# Swapping side chains on a minibinder for PRTRC system protein B

The target is bacterial PRTRC system protein B: MSDHSTHFEASGGGLVLTAAILLYRHEAPRNLKPYSAARDDAPAFASIHAVKLDDEAQPTIAAGVPLSHAHLRQWTEALGRTVIPEILPDNVLVVHPDILAWWVPEQVRPAYFALSAPPAGLRVLSARTTVPVPYPAHLFIATRSGLGVYSLPRNERPTADTPVLHSPILNVFVDGQLCWGNIPTPKALSIASITEYEAAVFDSWSTHPNLRQDLTISGKGGLIRLWDDLAARRATRFPVSRLKPFGAANRRQVRHPKVTAAASTTTVGKLISGSRL

The starting minibinder: SPEFLRELVEIFSSGRLTEESIRQLQDVLNRYPEILEIIILIARDENGRFIWFLAVVYRDEDGELTILTISPDPRYRIRVTREDGRFKVEFLS

Predicted starting complex, target first:
């Protein structure tokens, strides 16, 4: 290799430069390299450079060596770690460094109500009530920005084409995001954190609907009366037909005076794809 | 915005550094003669996790050398400059 060398100087911000891989065009050498194709029409070469400290503790770049299968295997594992080796729970849909998605089946479990302005005529719910209620099957999508909470139309593992419904949970905004309030967010976006995410949804106190109830459920009475009726009847299943489809039309669709815009239905696959950003 | 940028972002968005990633980046370098070098920078964060960035050295429409960087996370911004055959890498917080 000629005197073409690359020098790197790194400065802080919480990151430490560790290695560099250079891809460049080179005059066609007659020798074959692991990632060289041909002599006279040589494609881009790849070399890897370690970072060392000199006697004055300054970072310096070592001379490059050809990039090998062993180098790639090492860094593929170090950089591409998205899953710690463990048995995946059956209900996990996506494990990725930036997104965790899972579903839970329908279930009866305690709900916690601390209603700030309860409507008249409630049978069970009052200012502070803990009571078993039925939940529909739910989809959860965790990202660095928060937790998406959605209902599923059927009590089964969803597919990419499964339509998504609004969640009837009071602490969930119309865009599907959980209102965290003072609840600490999990430290890691990982399977180990699923219990913490679910507790934030199911074990937190509900004070009032966080959104327009006409966008979440159909029929009369609103969310609080629906929950009160389910609790009073000791219902074992949530009436999923009351839940409206989730879609972008809820947030920015402009209704044309001469055209009735139908709410756009999103699917599990579209929602997961849109959440990565 | 350079035409090759979309291709590089697509390759980078997989989040994985593999033999296929290297081949794809080499293919981009070969197809766009304005690109002089593609640099993969591997760094360790405060939690000991490894992350990688792309830096692309190319000649713009005015013939001037420009370095463009691609970061995996908006919190980890990087500036790469070059003077007399040396690269300076700055991690911005």
């Amino acid at each position: 290799m000629s005197d073409h060398s690359t020098h790197f100087e790194a400065s802080g911000g919480g990151l430490v430069l560790t290695a560099a891989i250079l891809l460049y065009r080179h005059e066609a050498p007659r020798n074959l390299k692991p990632y060289s194709a041909a002599r006279d029409d040589a494609p881009a070469f790849a070399s890897i450079h370690a970072v060392k400290l000199d006697d004055e503790a300054q970072p310096t770049i070592a001379a490059g060596v050809p990039l090998s299968h062993a180098h790639l295997r090492q860094w593929t594992e170090a950089l591409g770690r998205t899953v710690i080796p463990e048995i995946l729970p059956d209900n996990v849909l996506v494990v990725h460094p930036d997104i965790l998605a899972w579903w839970v089946p329908e279930q009866v479990r305690p709900a916690y109500f601390a209603l700030s302005a309860p409507p008249a005529g409630l049978r069970v719910l009052s200012a502070r009530t803990t009571v078993p209620v039925p939940y529909p099957a739910h989809l959860f999508i965790a990202t660095r920005s928060g937790l998406g909470v959605y209902s599923l139309p059927r009590n089964e593992r969803p597919t990419a084409d499964t339509p998504v419904l609004h969640s009837p949970i009071l602490n969930v905004f119309v865009d599907g995001q959980l209102c965290w309030g003072n609840i600490p967010t999990p430290k890691a976006l990982s399977i180990a954190s699923i219990t913490e995410y679910e507790a934030a949804v199911f074990d937190s106190w509900s004070t009032h609907p966080n959104l327009r109830q006409d966008l979440t459920i159909s029929g009369k009475g609103g969310l609080i009366r629906l929950w009160d009726d389910l609790a009073a009847r000791r219902a074992t299943r949530f009436p999923v037909s009351r839940l409206k489809p989730f879609g972008a039309a809820n947030r920015r669709q402009v209704r044309h005076p001469k055209v009735t815009a139908a709410a756009s239905t999103t699917t599990v696959g579209k929602l997961i794809s849109g959440s990565r950003l | 915005s350079p035409e090759f940028l979309r291709e590089l972002v697509e390759i980078f968005s997989s989040g994985r550094l593999t033999e296929e990633s290297i081949r794809q980046l080499q293919d981009v370098l070969n197809r766009y003669p304005e690109i002089l070098e593609i640099i993969i920078l591997i760094a360790r964060d405060e939690n000991g996790r490894f992350i990688w960035f792309l830096a692309v050295v190319y000649r713009d429409e005015d013939g001037e050398l420009t370095i463009l960087t691609i970061s995996p996370d908006p919190r980890y911004r990087i500036r790469v400059t070059r003077e007399d055959g040396r690269f300076k890498v700055e991690f911005l917080s």

Every structure and every verdict on binding here is computed, and none has been measured.

## 1. Glu46Pro and Phe87Tyr

In the binder, loop residue Glu46 grazes target Gly14. Phe87, on strand 5, rests against target Thr6 and Phe8 and pairs its backbone with His7 and Glu9.

The mutant ranks better than the start and becomes the incumbent. Pro46 lies against target Gly13 and Gly14, while Tyr87 changes partners altogether, packing and pairing backbones with target Ile61. Either a stiffer loop or the new seat for strand 5 could explain the gain.

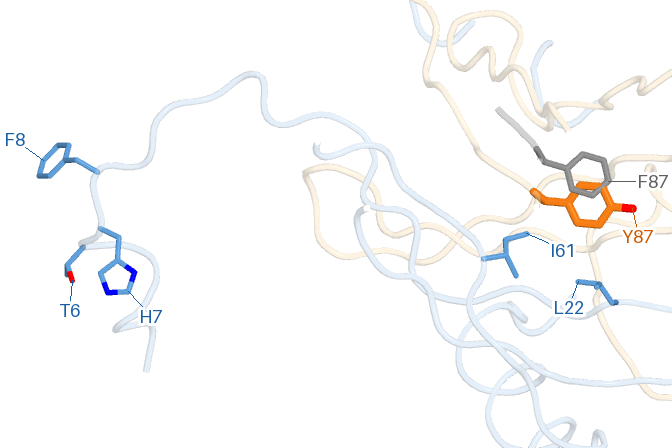
Phe87Tyr with target Thr6, His7, Phe8 and Ile61, showing the old side chain in gray, the new in orange and target residues in blue. In every panel, a dashed line is a polar contact in that particular model; only those that persist from model to model count as bonds in the text.

## 2. Ala43Val, Arg86Glu and Ser93Asn

Ala43, on strand 1, only brushes target Leu15 through Thr18. Arg86 skims target Thr60, and terminal Ser93 has no lasting partner.

These swaps are predicted to be helpful, and all are kept. Val43 packs against target Leu15 and Leu17, Glu86 forms a salt bridge with target Lys52 and leans on Thr60, and Asn93 makes only faint contact. The added hydrophobic bulk and the charge pair are both plausible contributors.

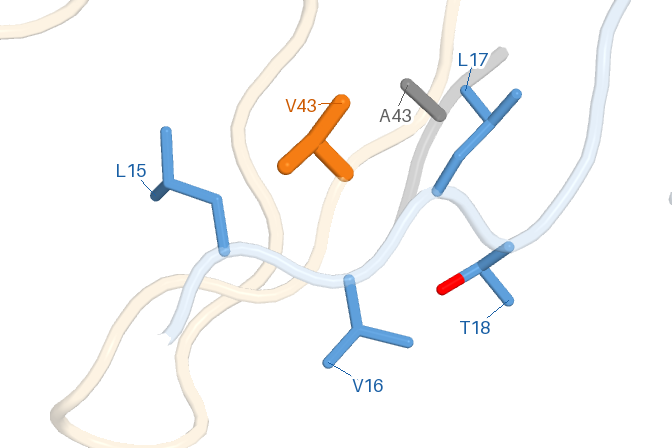
Ala43Val beside target Leu15, Val16, Leu17 and Thr18.

## 3. Gln26Arg, Glu34Arg and Leu41Met

Gln26, in helix 2, sits on target Ala44, and Leu41, in strand 1, on target Leu17. Loop residue Glu34 is unengaged.

The ranking hardly moves, so the incumbent stays. Arg26 gives up Ala44 for glancing contact with target Leu23 and Phe45, and Arg34 remains free. Met41 still covers Leu17, apparently doing the same hydrophobic job as leucine.

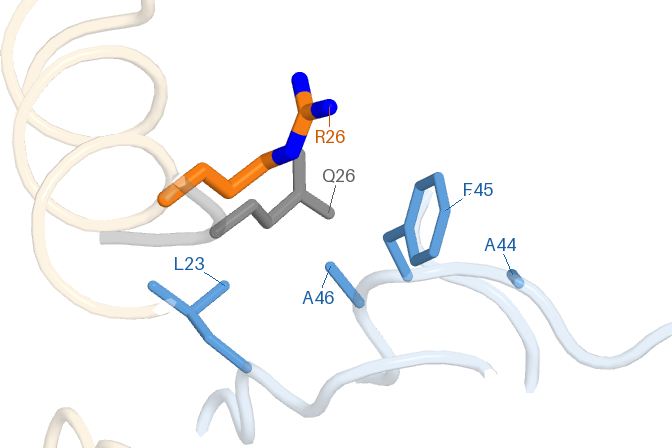
Gln26Arg near target Leu23, Ala44 and Phe45.

## 4. Asn47Ala, Arg49Thr and Phe50Met

Phe50, on strand 2, nestles among target Thr18, Trp75, Ala78 and Leu79. Asn47 just reaches target Lys187, and Arg49 grazes Val83 and Leu189.

This mutant is predicted to bind far worse and is dropped. The binder shifts, Met50 keeps only Thr18, and Ala47 and Thr49 touch nothing consistently. Losing a broad ring against the target helix is the likeliest cause, though it is not tested alone.

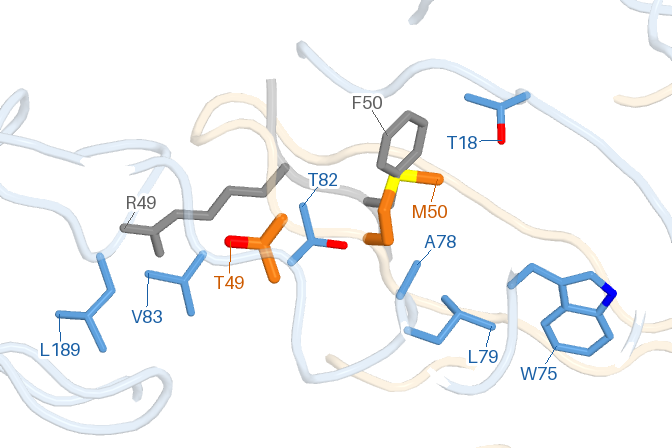
Phe50Met and Arg49Thr with target Thr18, Trp75, Ala78, Leu79 and Val83.

## 5. Leu36Tyr, Asp73Trp and Lys88Leu

On strand 5, Lys88 forms a salt bridge with target Asp54 and lies along Gln58. Leu36 lightly touches target Leu23, while loop residue Asp73 has no steady partner.

The result is inferior by the score. Trp73 finds target Thr143, Arg144 and Leu189, Tyr36 brushes Tyr24, and Leu88 moves onto Thr60. The extra packing may simply fail to repay the lost salt bridge.

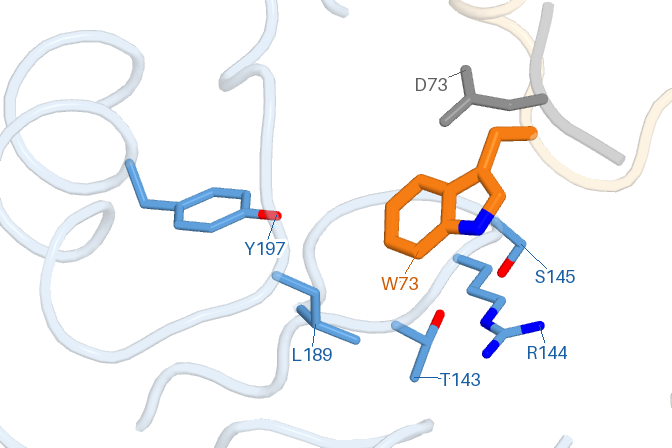
Asp73Trp with target Thr143, Arg144 and Leu189.

## 6. Asp73Asn, Tyr76Phe and Glu86Trp

Asp73 is free of the target, its loop neighbor Tyr76 rests on target Leu15, and Glu86 holds target Lys52 and Thr60.

The combination ranks worse than the incumbent. Asn73 and Phe76 behave like their predecessors, but Trp86 only skims target Ile61. The binder moves, separating its Tyr87 from Ile61 and its Lys88 from Asp54, which suggests that Glu86 helps hold strand 5 in place.

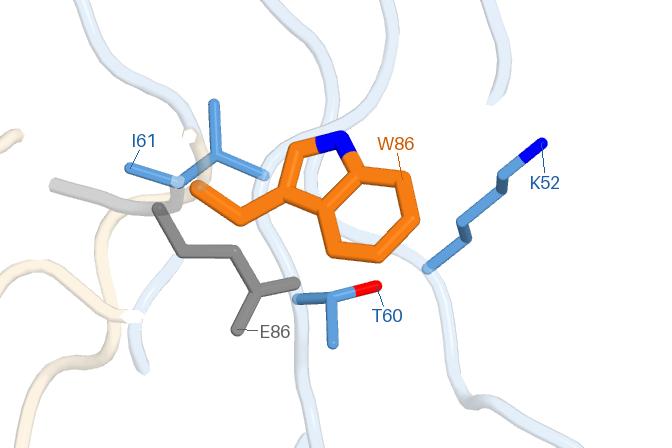
Glu86Trp near target Lys52, Thr60 and Ile61.

## 7. Arg44Lys and Pro72Asn

Arg44, in strand 1, pairs its backbone with target Val16. Pro72 sits in a loop without stable target contact.

The pair is predicted to be very harmful. Lys44 keeps the backbone bond and Asn72 grazes target Arg144, yet the pose changes and strand 5 loses its links to target Lys52, Thr60 and Pro59. Contacts at the swapped positions do not explain so large a fall.

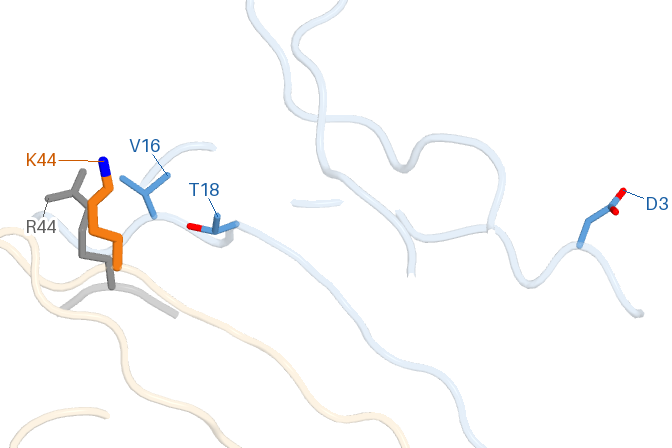
Arg44Lys with target Asp3, Val16 and Thr18.

## 8. Ser13Asn, Phe50Tyr and Phe91Leu

Ser13, in helix 1, skims target Arg276 and Leu277. Phe50 occupies the patch around target Trp75, and Phe91, on strand 5, covers target Leu15 and Leu17.

The mutant ranks about level and is not adopted. Tyr50 preserves the phenylalanine's contacts, so the patch seems to tolerate a hydroxyl on the ring. Leu91 packs against target Leu15 and Val16, and Asn13 is disengaged.

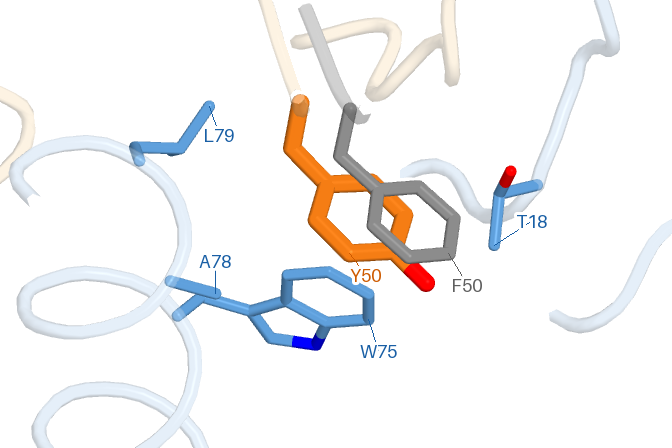
Phe50Tyr among target Thr18, Trp75, Ala78 and Leu79.

## 9. Phe50Met, Arg75Lys and Glu86Gln

Phe50 again starts on the target's Trp75 patch, and Glu86 is paired with target Lys52. Loop residue Arg75 makes no regular contact.

These swaps are predicted to destabilize the complex severely. Met50 loses target Ala78, neutral Gln86 cannot keep the salt bridge, and Lys75 stays free. Hydrogen bonds to target Thr76 and His69 also disappear. Both Met50 mutants fare badly, pointing to a need for the ring, although the lost charge may share the blame here.

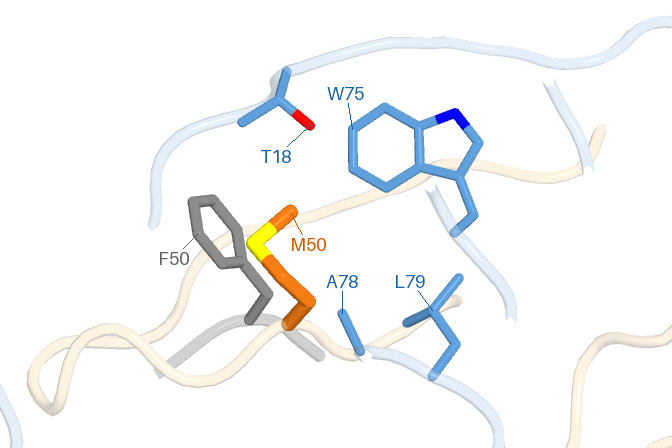
Phe50Met among target Thr18, Trp75, Ala78 and Leu79.

## 10. Ile40Pro, Arg49Leu and Tyr87Asn

Ile40, in strand 1, packs and pairs backbones with target Ile21. Tyr87 does likewise with target Ile61 and also touches Leu22, while Arg49 is peripheral.

Predicted binding is worse. In a shifted pose, Pro40 retains Ile21 and Leu49 gains target Arg81, Thr82 and Pro97, but Asn87 lets go and binder Lys88 loses its partners too. The loosened strand 5 is a likely culprit, and proline, lacking an amide hydrogen, may also strain strand 1.

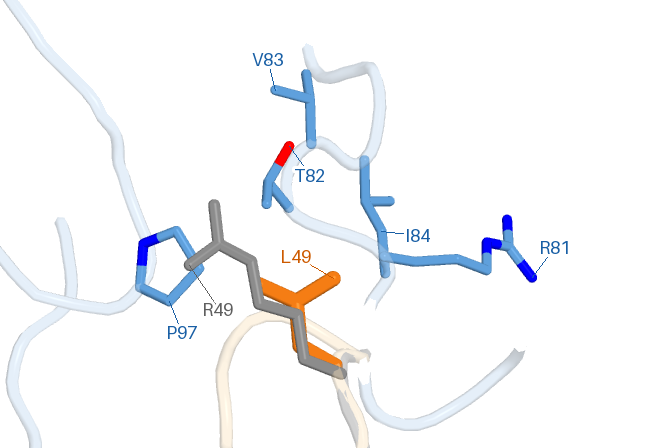
Arg49Leu with target Arg81, Thr82 and Pro97, the old binder laid onto the new pose.

## 11. Ile42Trp, Asp45Gln and Val89Ser

Ile42, in strand 1, pairs with the backbone of target Thr18 and Ala19 and packs against Ala19 and Trp75. Asp45 brushes target Gly14 and Leu15. Val89 rests on target Leu17 and bonds to the Pro59 backbone.

By the score, this mutant is far inferior. Trp42 adds target Leu79 and Gln45 settles on Leu15, but Ser89 keeps only its backbone bond, and binder Leu17 loses its bond to target Thr76. The indole may crowd the target helix, while serine probably leaves hydrophobic surface uncovered.

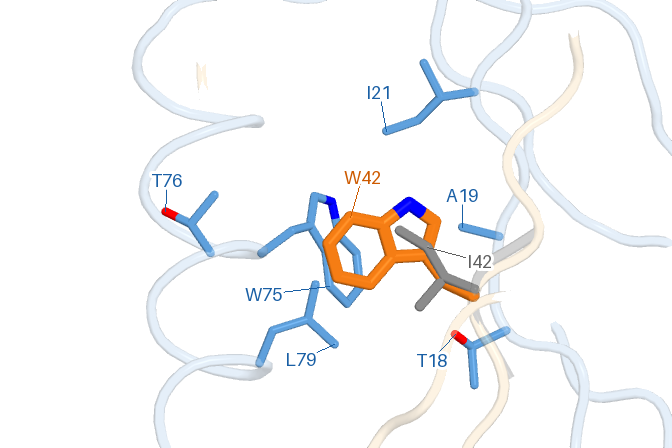
Ile42Trp with target Ala19, Trp75, Thr76 and Leu79, the old binder superposed on the new pose.

## 12. Asn30Arg, Glu34Val and Ile39Arg

Ile39, in strand 1, lies against target Leu22. Asn30, in helix 2, grazes target Arg25, and Glu34 is free.

The set ranks far worse. Arg39 still reaches Leu22, Arg30 skims target Asp41 and Phe45, and Val34 finds no partner. The binder shifts, breaking strand 5's bonds to target Lys52 and Ile61. A charge in the hydrophobic seam at Leu22 is a plausible cause.

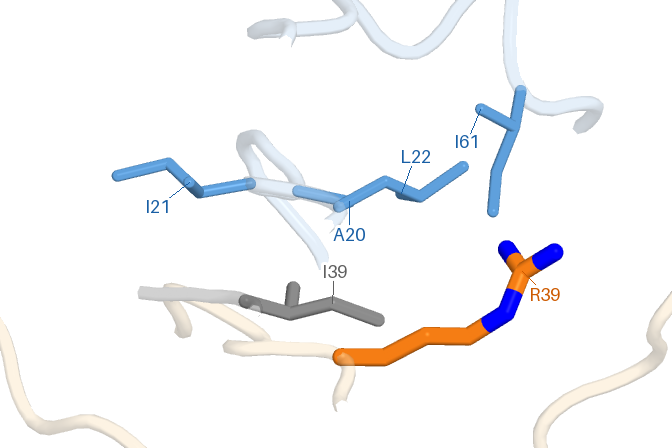
Ile39Arg beside target Ala20, Ile21, Leu22 and Ile61.

## 13. Glu34Lys, Leu36Val and Ile40Asn

Glu34 has no partner, Leu36 just meets target Leu23, and Ile40 holds target Ile21 by backbone and side chain.

The swaps are predicted to be harmless but bring no gain, so the incumbent stands. Lys34 stays free and Val36 remains marginal. Although the pose shifts, Asn40 keeps both contacts and adds a hydrogen bond to the Ile21 backbone, perhaps offsetting its lower hydrophobicity.

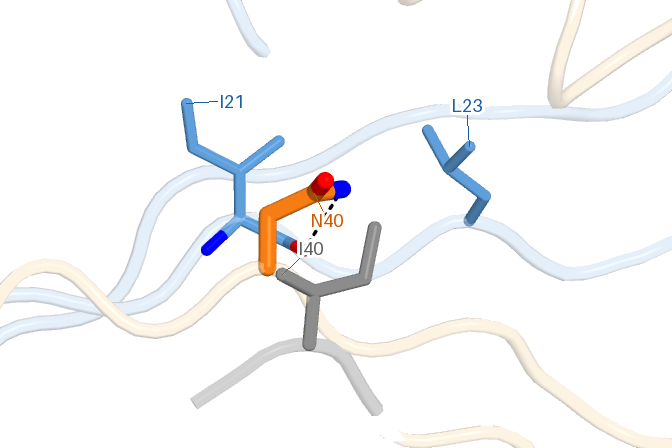
Ile40Asn with target Ile21 and Leu23.

## 14. Leu29Phe, Asn47Met and Lys88Asn

Leu29, in helix 2, contacts target Leu23 and Tyr24, and its backbone bonds to Arg25. Asn47 grazes target Lys187, and Lys88 engages target Asp54 and Gln58.

This mutant is predicted to bind worse. Phe29 adds packing against Arg25 and Met47 brushes target Val83, but Asn88 detaches. As the binder shifts, links to target Lys52, Thr60 and Pro59 go too. As with Leu88, the missing positive charge may be responsible.

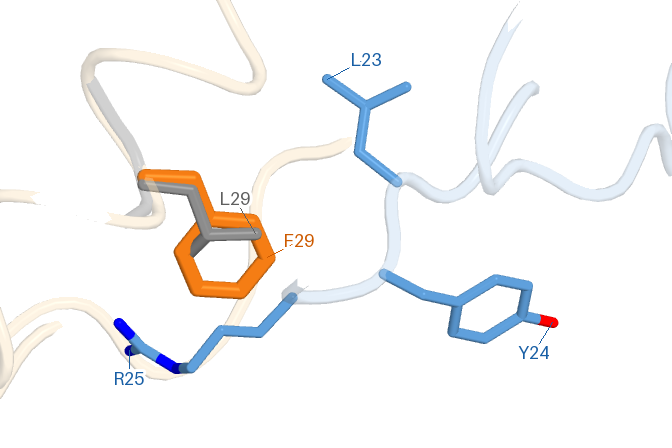
Leu29Phe with target Leu23, Tyr24 and Arg25, the old binder overlaid on the new pose.

## 15. Gln26Lys, Phe50Tyr and Ile51Leu

Gln26 rests on target Ala44, Phe50 fills the Trp75 patch, and its strand neighbor Ile51 grazes target Leu79.

Superior by the score, this mutant becomes the incumbent. Lys26 hydrogen-bonds to the Ala44 backbone and packs against both Ala44 and Phe45, while Tyr50 and Leu51 reproduce the old contacts. That makes lysine the most plausible contributor, though it is not isolated. Arginine made no such bond here, so geometry may matter more than charge.

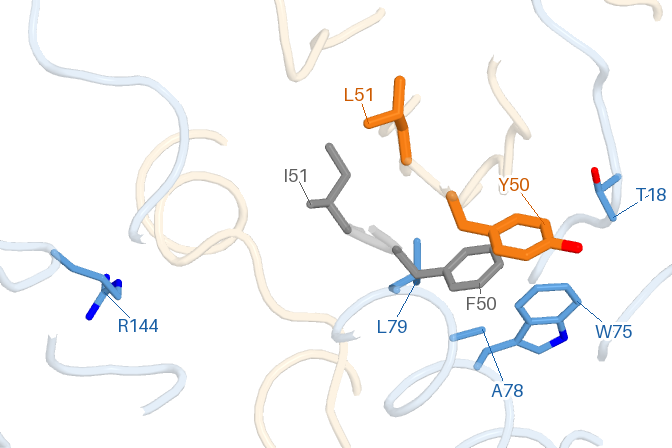
Phe50Tyr and Ile51Leu with target Thr18, Trp75, Ala78 and Leu79.

## 16. Arg16Ala and Arg49Asn

Loop residue Arg16 leans on target Pro97, and Arg49 now skims target Thr82.

The ranking is essentially unchanged, and neither swap is kept. Ala16 loses its contact, while Asn49 packs against target Val83 and bonds to its backbone. The two effects may cancel, or both may be minor.

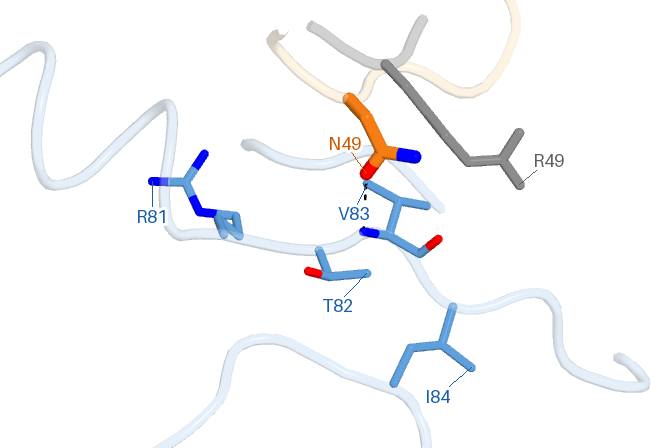
Arg49Asn near target Arg81, Thr82, Val83 and Ile84.

## The final design and what the target wants

The best design is mutant 15, which ranks far better than the start and has a confidently predicted interface. It carries Gln26Lys, Ala43Val, Glu46Pro, Phe50Tyr, Ile51Leu, Arg86Glu, Phe87Tyr and Ser93Asn.

Its sequence: SPEFLRELVEIFSSGRLTEESIRQLKDVLNRYPEILEIIILIVRDPNGRYLWFLAVVYRDEDGELTILTISPDPRYRIRVTREDGEYKVEFLN

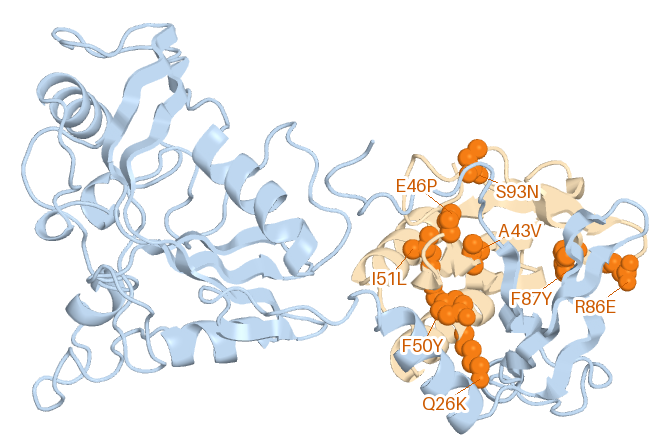
The whole final complex, with the target in pale blue, the binder in pale orange and side chains that differ from the start as orange spheres.

The predictions favor a binder that pairs with the target along two strands. Strand 1 follows target Val16 to Leu23, with moderately sized hydrophobic side chains at binder positions 39, 41, 42 and 43. Strand 5 pairs with target Pro59 and Ile61. There the models favor tyrosine at 87, flanked by an acid at 86 for target Lys52 and a base at 88 for target Asp54, with hydrophobic residues at 89 and 91 covering target Leu17 and Leu15.

Around these strands, they favor phenylalanine or tyrosine at binder position 50, against target Trp75, Ala78 and Leu79. Helix 2 supplies aliphatic residues for target Leu23 and Leu72, and probably benefits from lysine at 26.

Because the swaps came in groups, individual blame is an inference. Still, the predictions argue against removing the ring at 50 or the charges at 86 and 88, and against arginine at 39, tryptophan at 42 or small polar residues at 87 and 89. Binder Arg44 and Pro72 are safest left alone. New contacts at the rim do not rescue any mutant that loses a strand 5 salt bridge.